# Side-chain changes in a minibinder against a Sphingomonadaceae recombinase

A tryptophan on the target's last helix is the most distinctive residue of the site discussed here, which also takes in a loop rich in valine and cysteine. The target is a recombinase from Sphingomonadaceae, possibly just one domain of it, and the binder is a 69-residue helical miniprotein. All structures and outcomes here were computed, and none was measured.

Target sequence: MPTAAVRRYWDWLPSVCVLCGGEAVIHHIMHVNYQRISKDDWLVAPLCPQHHNMGNDSVHALGGERPFLARHGVDLVHWSILNRHKYEIGR

Starting binder: SSLSPEEILARVRRLVRRSSGEERELYERAERFIEGARKRLDSERLIEVMRDKFGPRFAKLMEAIRAVQ

Structure prediction before any mutation:
Amino acid sequence: MPTAAVRRYWDWLPSVCVLCGGEAVIHHIMHVNYQRISKDDWLVAPLCPQHHNMGNDSVHALGGERPFLARHGVDLVHWSILNRHKYEIGR
Amino acid sequence: SSLSPEEILARVRRLVRRSSGEERELYERAERFIEGARKRLDSERLIEVMRDKFGPRFAKLMEAIRAVQ
């Protein structure tokens, strides 16, 4: 269960899919610098169910954020880092 | 001046129709995003999210949106 601080951060994020703008859920970044990482509630991006895990072009179906970037032109890792930084500086 | 999200979408659709190659790909990515986001974000928030999404290409994209009839 996320902490109160994490829930405030998730509520601050745009509630739209980074790719298509549809209603989104939270996707936890799976890989950074070619390394699989543990779930980090502060490294996230909003994706609709189709692009999260239900579609053939989802980040889960494509096998991570680098194939997703190659397929869609959207860098979910960069997005997550940029928005975490933006939130921290108040923003 | 501020454009509504629906007017932004209409202008991006015109840009898609009038462009080709990499320029058209940029506009198609914008169109897809705005089609979903316009129902959830006002103009100010939409533009803010677009700035983050498109990075260095954001200024060129917005200039094109403002200029198209």

Each mutant was built on the best design so far, called the reference, and compared with it. The first reference was the starting binder, which could not be placed reliably on the target.

## The binder's second and third helices

R40K scored about level with the reference. Lys40, on binder helix 2, rested against target Val16, but this exchange of one long, positive side chain for another was not kept.

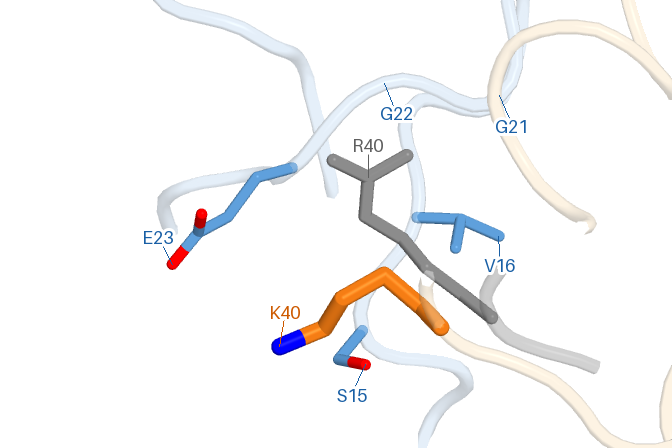
R40K near target Ser15, Val16 and Glu23, with the old side chain gray, the new one orange and target residues blue. Dashes in these pictures mark polar contacts in a single prediction; the description keeps to bonds found in a majority of the models.

F33Y + R40Q + R45I + E48K scored below the reference. It added a hydroxyl and removed a charge on helix 2, while removing one charge and reversing another on helix 3. The binding position stayed uncertain, so no contact explained the drop.

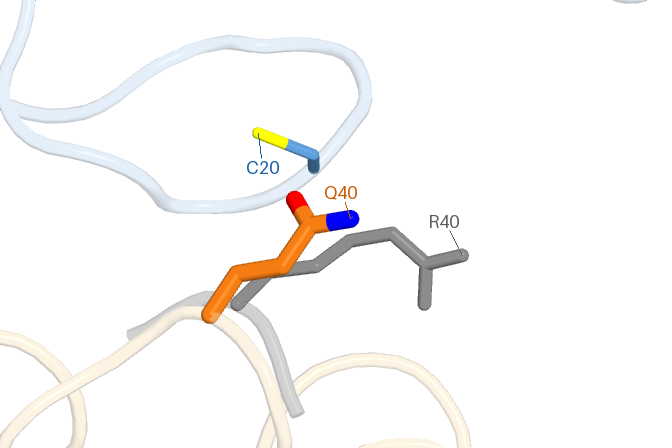
R40Q with target Cys20, the old binder overlaid on the new pose.

R45F also came in below the reference. An aromatic ring in place of this helix 3 arginine left the binder without a credible docking position.

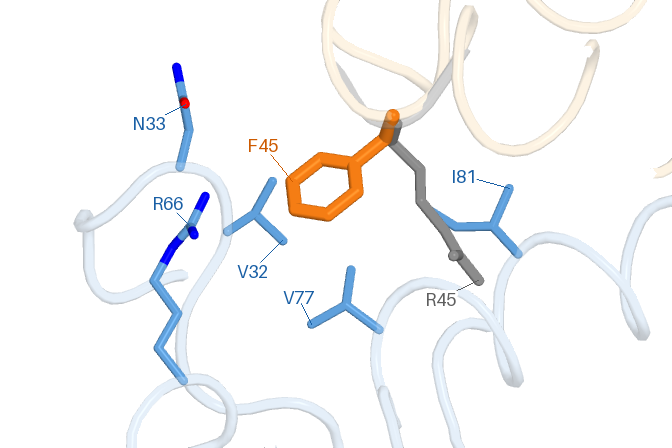
R45F with target Val32, Asn33, Arg66, Val77 and Ile81, the old binder overlaid on the new pose.

With E35D + R40N + R45E + E48R, the design scored below the reference. Shortening two polar side chains on helix 2 and reversing two charges on helix 3 produced no trustworthy interface to interpret.

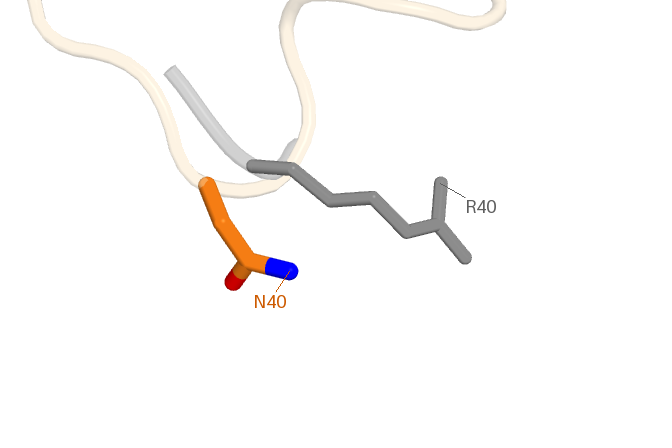
R40N, the old binder overlaid on the new pose, with no target residue close enough to draw.

R32M + F33S + R40K + E48W likewise scored below the reference. It traded two charged residues for hydrophobic ones and stripped a ring from helix 2, and placement remained unresolved.

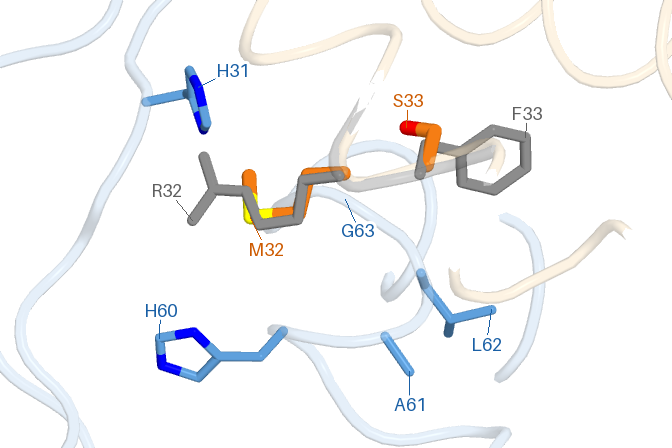
F33S and R32M with target His31 and His60 through Gly63, the old binder overlaid on the new pose.

K53S scored far above the reference and replaced it. The binder now had a defined position, with Ser53 on helix 3 hydrogen bonded to the backbone of target Val18. A short hydroxyl side chain can probably satisfy that backbone at close range, where a long, charged lysine would be hard to accommodate.

In this arrangement, binder helix 2 lay along the target loop from Val16 to Glu23. Helix 3 reached from target Trp12 and Pro14 across to the helix bearing Trp79 and Lys86. All later mutants were built on designs with Ser53.

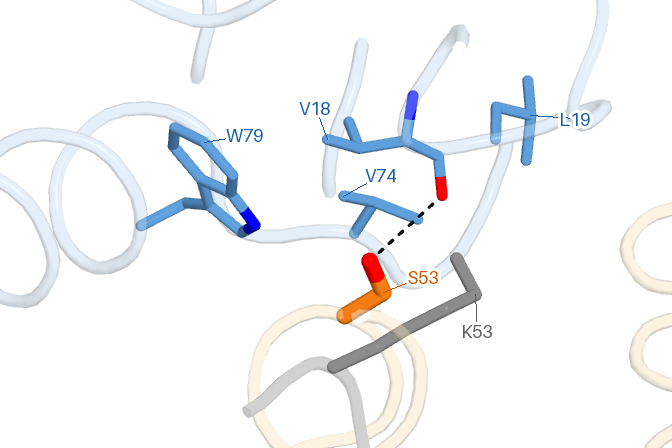
K53S with target Val18, Leu19, Val74 and Trp79.

## The target loop from Trp12 to Glu23

G36S scored below the new reference. Gly36 on helix 2 had only grazed target Cys20, Gly21 and Gly22, whereas Ser36 pressed on Gly21. Binder Phe33 shifted from target Val16 to Leu19, Ala37 gained packing on Gly21, and Ser53 on Val18. The added contacts did not help, perhaps because even a small side chain here disturbed the close approach of helix and loop.

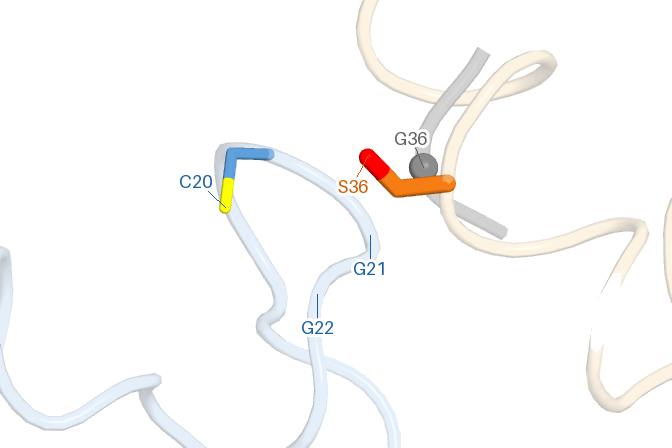
G36S with target Cys20, Gly21 and Gly22.

A37S + R40F + R45A + R57Q fell far below the reference. Binder Ala37 had shared a backbone hydrogen bond with target Gly21, and Arg40 had lain against Val16 and Glu23. Arg45 had bonded to the Trp12 backbone and leaned on Pro14, while Arg57 on helix 4 just brushed Gly73. The mutant had no dependable placement, and the loss could not be assigned to one substitution.

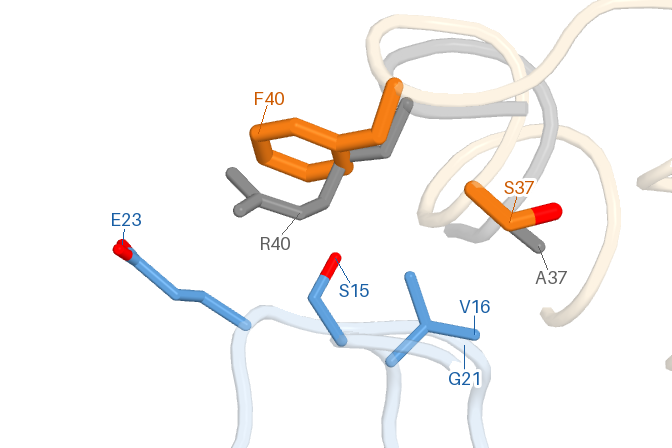
R40F and A37S with target Ser15, Val16, Gly21 and Glu23.

I8M + V12A + R38K + R45E scored below the reference. Binder positions 8 and 12 on helix 1, and 38 on helix 2, made no lasting target contact before or after. Glu45 lost both of the arginine's contacts, with target Trp12 and Pro14. Phe33 again moved from Val16 to Leu19, and Ala37 settled against Gly21. Glutamate cannot donate a hydrogen bond to a backbone carbonyl, which made R45E a plausible but unproven cause.

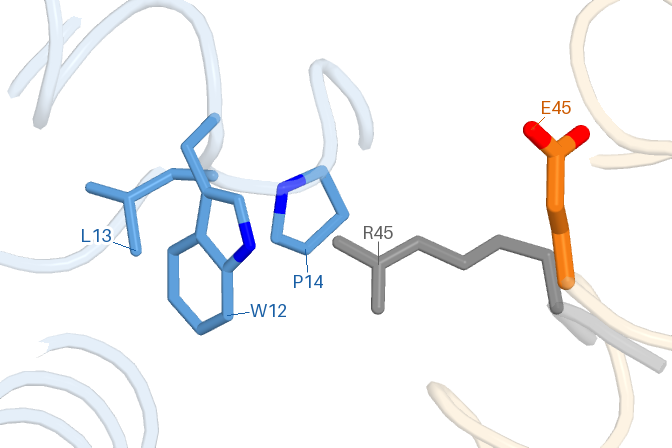
R45E with target Trp12, Leu13 and Pro14.

## The target's Trp79 helix and the neighboring loop

For A10E + S19A + S43E + D52E, the result was far below the reference. Only position 52, on binder helix 3, had steady contact with the target. Asp52 had packed against Trp79 and Leu82, hydrogen bonded to Asn83 and formed a salt bridge with Lys86. Glu52 kept all of this except Trp79. Binder Arg29 also picked up target Leu19, and Phe33 left Val16. The longer acid may have fitted less well, although the other substitutions could have acted indirectly.

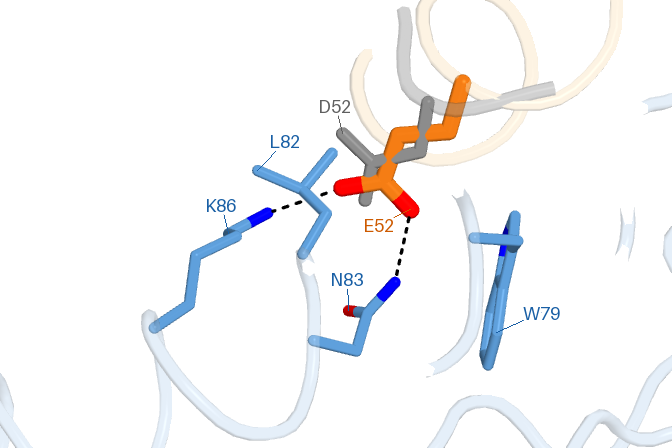
D52E with target Trp79, Leu82, Asn83 and Lys86.

R40Q alone scored far below the reference. Gln40 kept the contact with target Val16 and gained a hydrogen bond to Ser15, but lost Glu23, while binder Phe33 came off Val16. A long, positive side chain likely suited this spot because it could lie across the valine and end near the acidic glutamate. The new hydrogen bond was apparently no substitute.

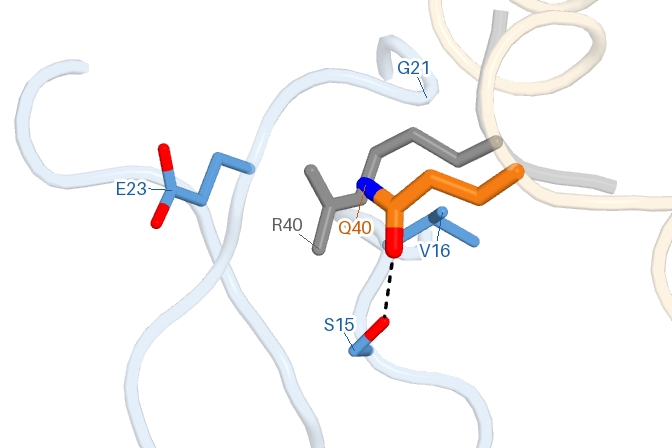
R40Q with target Ser15, Val16, Gly21 and Glu23.

D52R, too, landed far below the reference. The aspartate's contacts with target Trp79, Leu82, Asn83 and Lys86 gave way to an uncertain placement of the whole binder. Arginine brought extra bulk and a positive charge to a position facing Lys86, so crowding and repulsion were both reasonable explanations.

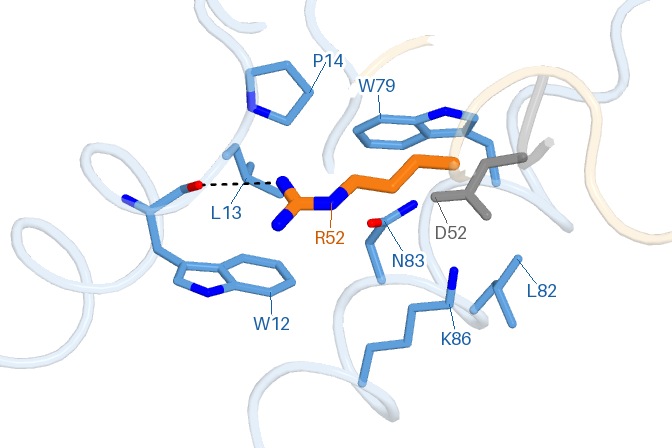
D52R with target Pro14, Trp79, Leu82, Asn83 and Lys86.

V49F scored below the reference. Val49 on helix 3 had touched target Pro14, and Phe49 reached both Pro14 and Trp79. However, binder Arg45 lost Trp12 and Pro14, and Phe33 lost Val16. The ring seemed to gain its own contact by displacing other parts of the interface.

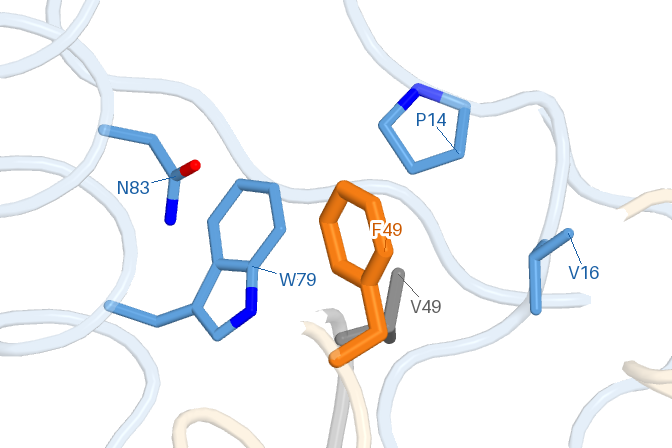
V49F with target Pro14, Val16, Trp79 and Asn83.

## Both sides of the interface together

R40N + D42K + D52E + S53N scored far below the reference. Asn40 kept target Val16 and bonded to the Gly21 backbone, but lost Glu23. Binder loop position 42 stayed out of contact, and Glu52 retained only the Lys86 salt bridge. Asn53 preserved the Val18 backbone bond, packed on that valine and added a hydrogen bond to Trp79.

Elsewhere, binder Arg32 met target Leu19 and Gly36 formed a backbone bond with Cys20, while Phe33 lost Cys20 and Arg45 lost its Trp12 bond. The weakened contacts at 40 and 52 echoed earlier mutants, so this result said little about asparagine at 53.

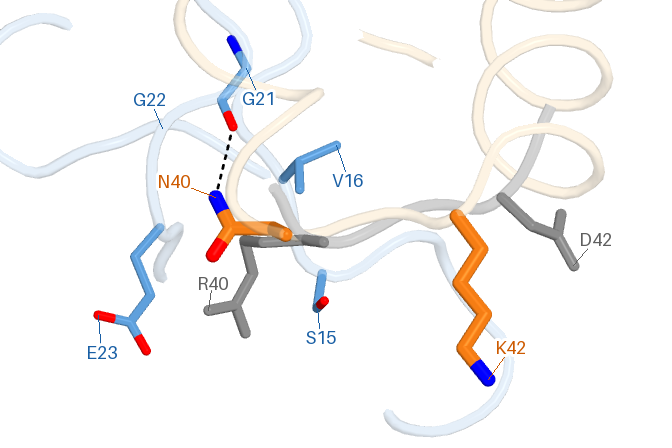
R40N and D42K with target Ser15, Val16, Gly21, Gly22 and Glu23.

R29E + A37L + R40D + V49L ended up far below the reference. Arg29 on binder helix 2 had hydrogen bonded to the backbone of target Gly73, and the mutant could no longer be docked with confidence. It put an acid where Arg40 had met Glu23 and enlarged the residues facing Gly21 and Pro14. Any of the four substitutions might have contributed.

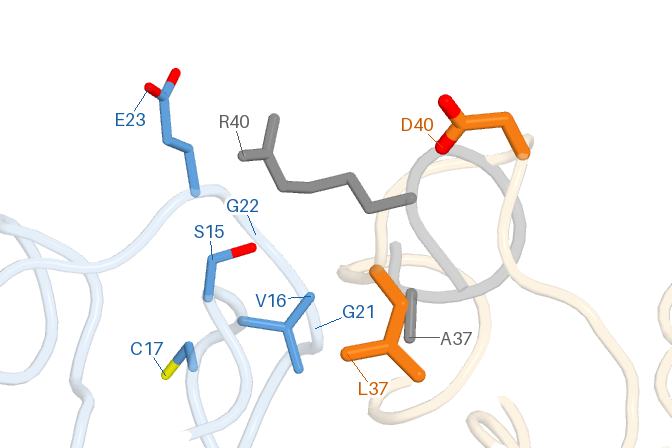
R40D and A37L with target Ser15, Val16, Cys17, Gly21 and Glu23, the mutant overlaid on the earlier design's pose.

A37K + V49L + D52E + S53Q also scored far below the reference. Each substitution lengthened a residue that had sat against the target, at Gly21, Pro14, the Trp79 helix and Val18 respectively. No reliable binding position remained, which was consistent with crowding but did not single out a site.

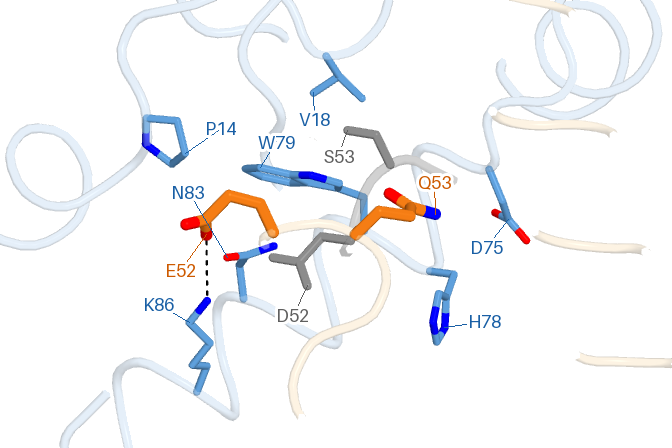
D52E and S53Q with target Pro14, Val18, Trp79, Asn83 and Lys86.

Far below the reference, too, was the score for R29N + A37Q + R40L + R45W. It removed the arginines that had reached target Gly73, Glu23 and Trp12, and enlarged the alanine beside Gly21. The placement became doubtful again, possibly through both lost polar contacts and added bulk.

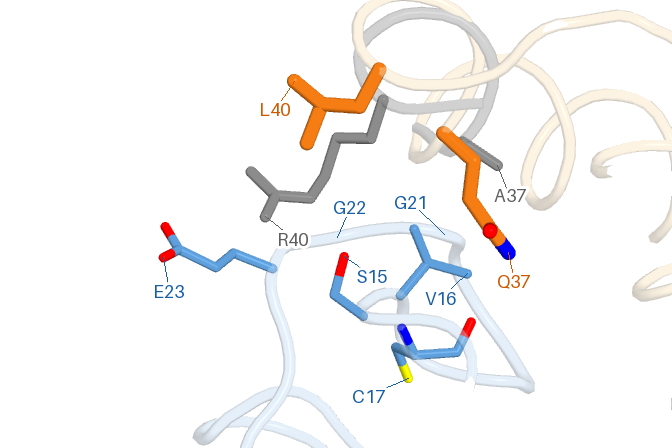
R40L and A37Q with target Ser15, Val16, Cys17, Gly21 and Glu23, the mutant overlaid on the earlier design's pose.

I8L + V12A + R40K + V49A scored above the reference and took its place. Lys40 kept target Val16 and Glu23, and added packing and a hydrogen bond with Ser15. Ala49 gave up Pro14, and the two helix 1 positions stayed away from the target. Binder Arg29 gained Leu19, while Arg45 lost Pro14 and Phe33 lost Val16, so that recurring Phe33 loss was a poor explanation for earlier drops.

Lysine may have helped by combining a positive charge with the Ser15 bond. Still, R40K alone had made no difference in the starting binder, and no substitution was isolated here.

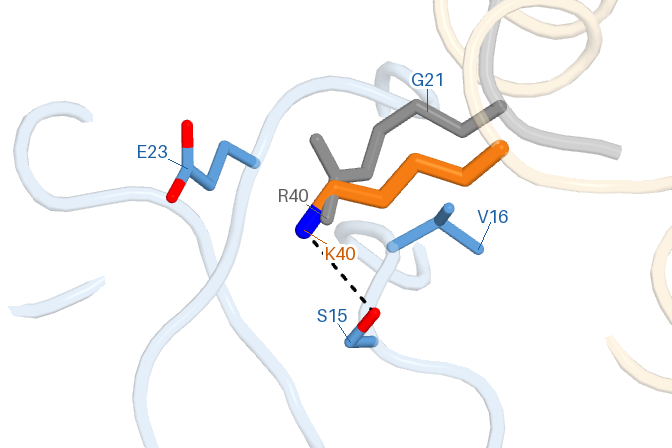
R40K with target Ser15, Val16, Gly21 and Glu23.

## The whole interface

The best design overall carried I8L + V12A + R40K + V49A + K53S. It scored far above the starting binder and had a confidently predicted interface.

Final binder: SSLSPEELLARARRLVRRSSGEERELYERAERFIEGARKKLDSERLIEAMRDSFGPRFAKLMEAIRAVQ

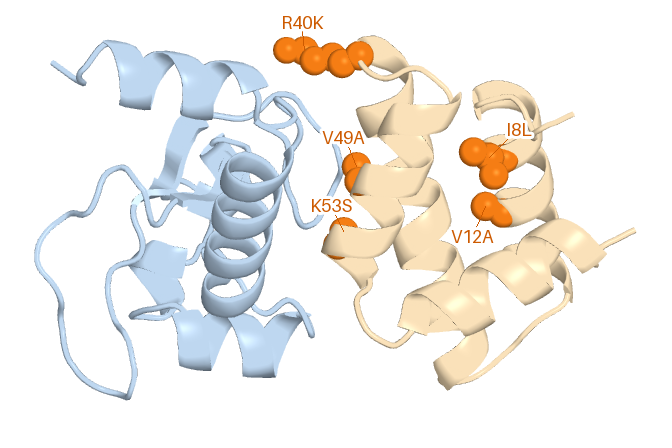
The whole final complex, target pale blue and binder pale orange, with side chains that differ from the start as orange spheres.

The predictions favored a binder that lay close along the target loop. Binder Phe33 supplied a hydrophobic ring against target Val18, Cys20 and Gly21, with Arg29 on Leu19, Arg32 on Cys20, and Ala37 and Leu41 on Val16. Ala37 also made the backbone bond to Gly21. Position 40 did best with a long, positive side chain spanning Val16 and Glu23.

On helix 3, the clearest gain came from a small serine at 53, bonded to the target's Val18 backbone. Acids were favored opposite target Lys86: binder Glu48 and Asp52 both formed salt bridges with it, and Asp52 also bonded to Asn83. Arg45 was retained, though it was not among the final design's main contacts.

The predictions argued against lysine at 53, arginine at 52, glutamine at 40, serine at 36 and an aromatic ring at 49. Larger residues at 37 and glutamate at 52 also looked unfavorable, but were only tried alongside other substitutions. Overall, the models favored small side chains where the two proteins came closest, and complementary charges facing target Glu23 and Lys86.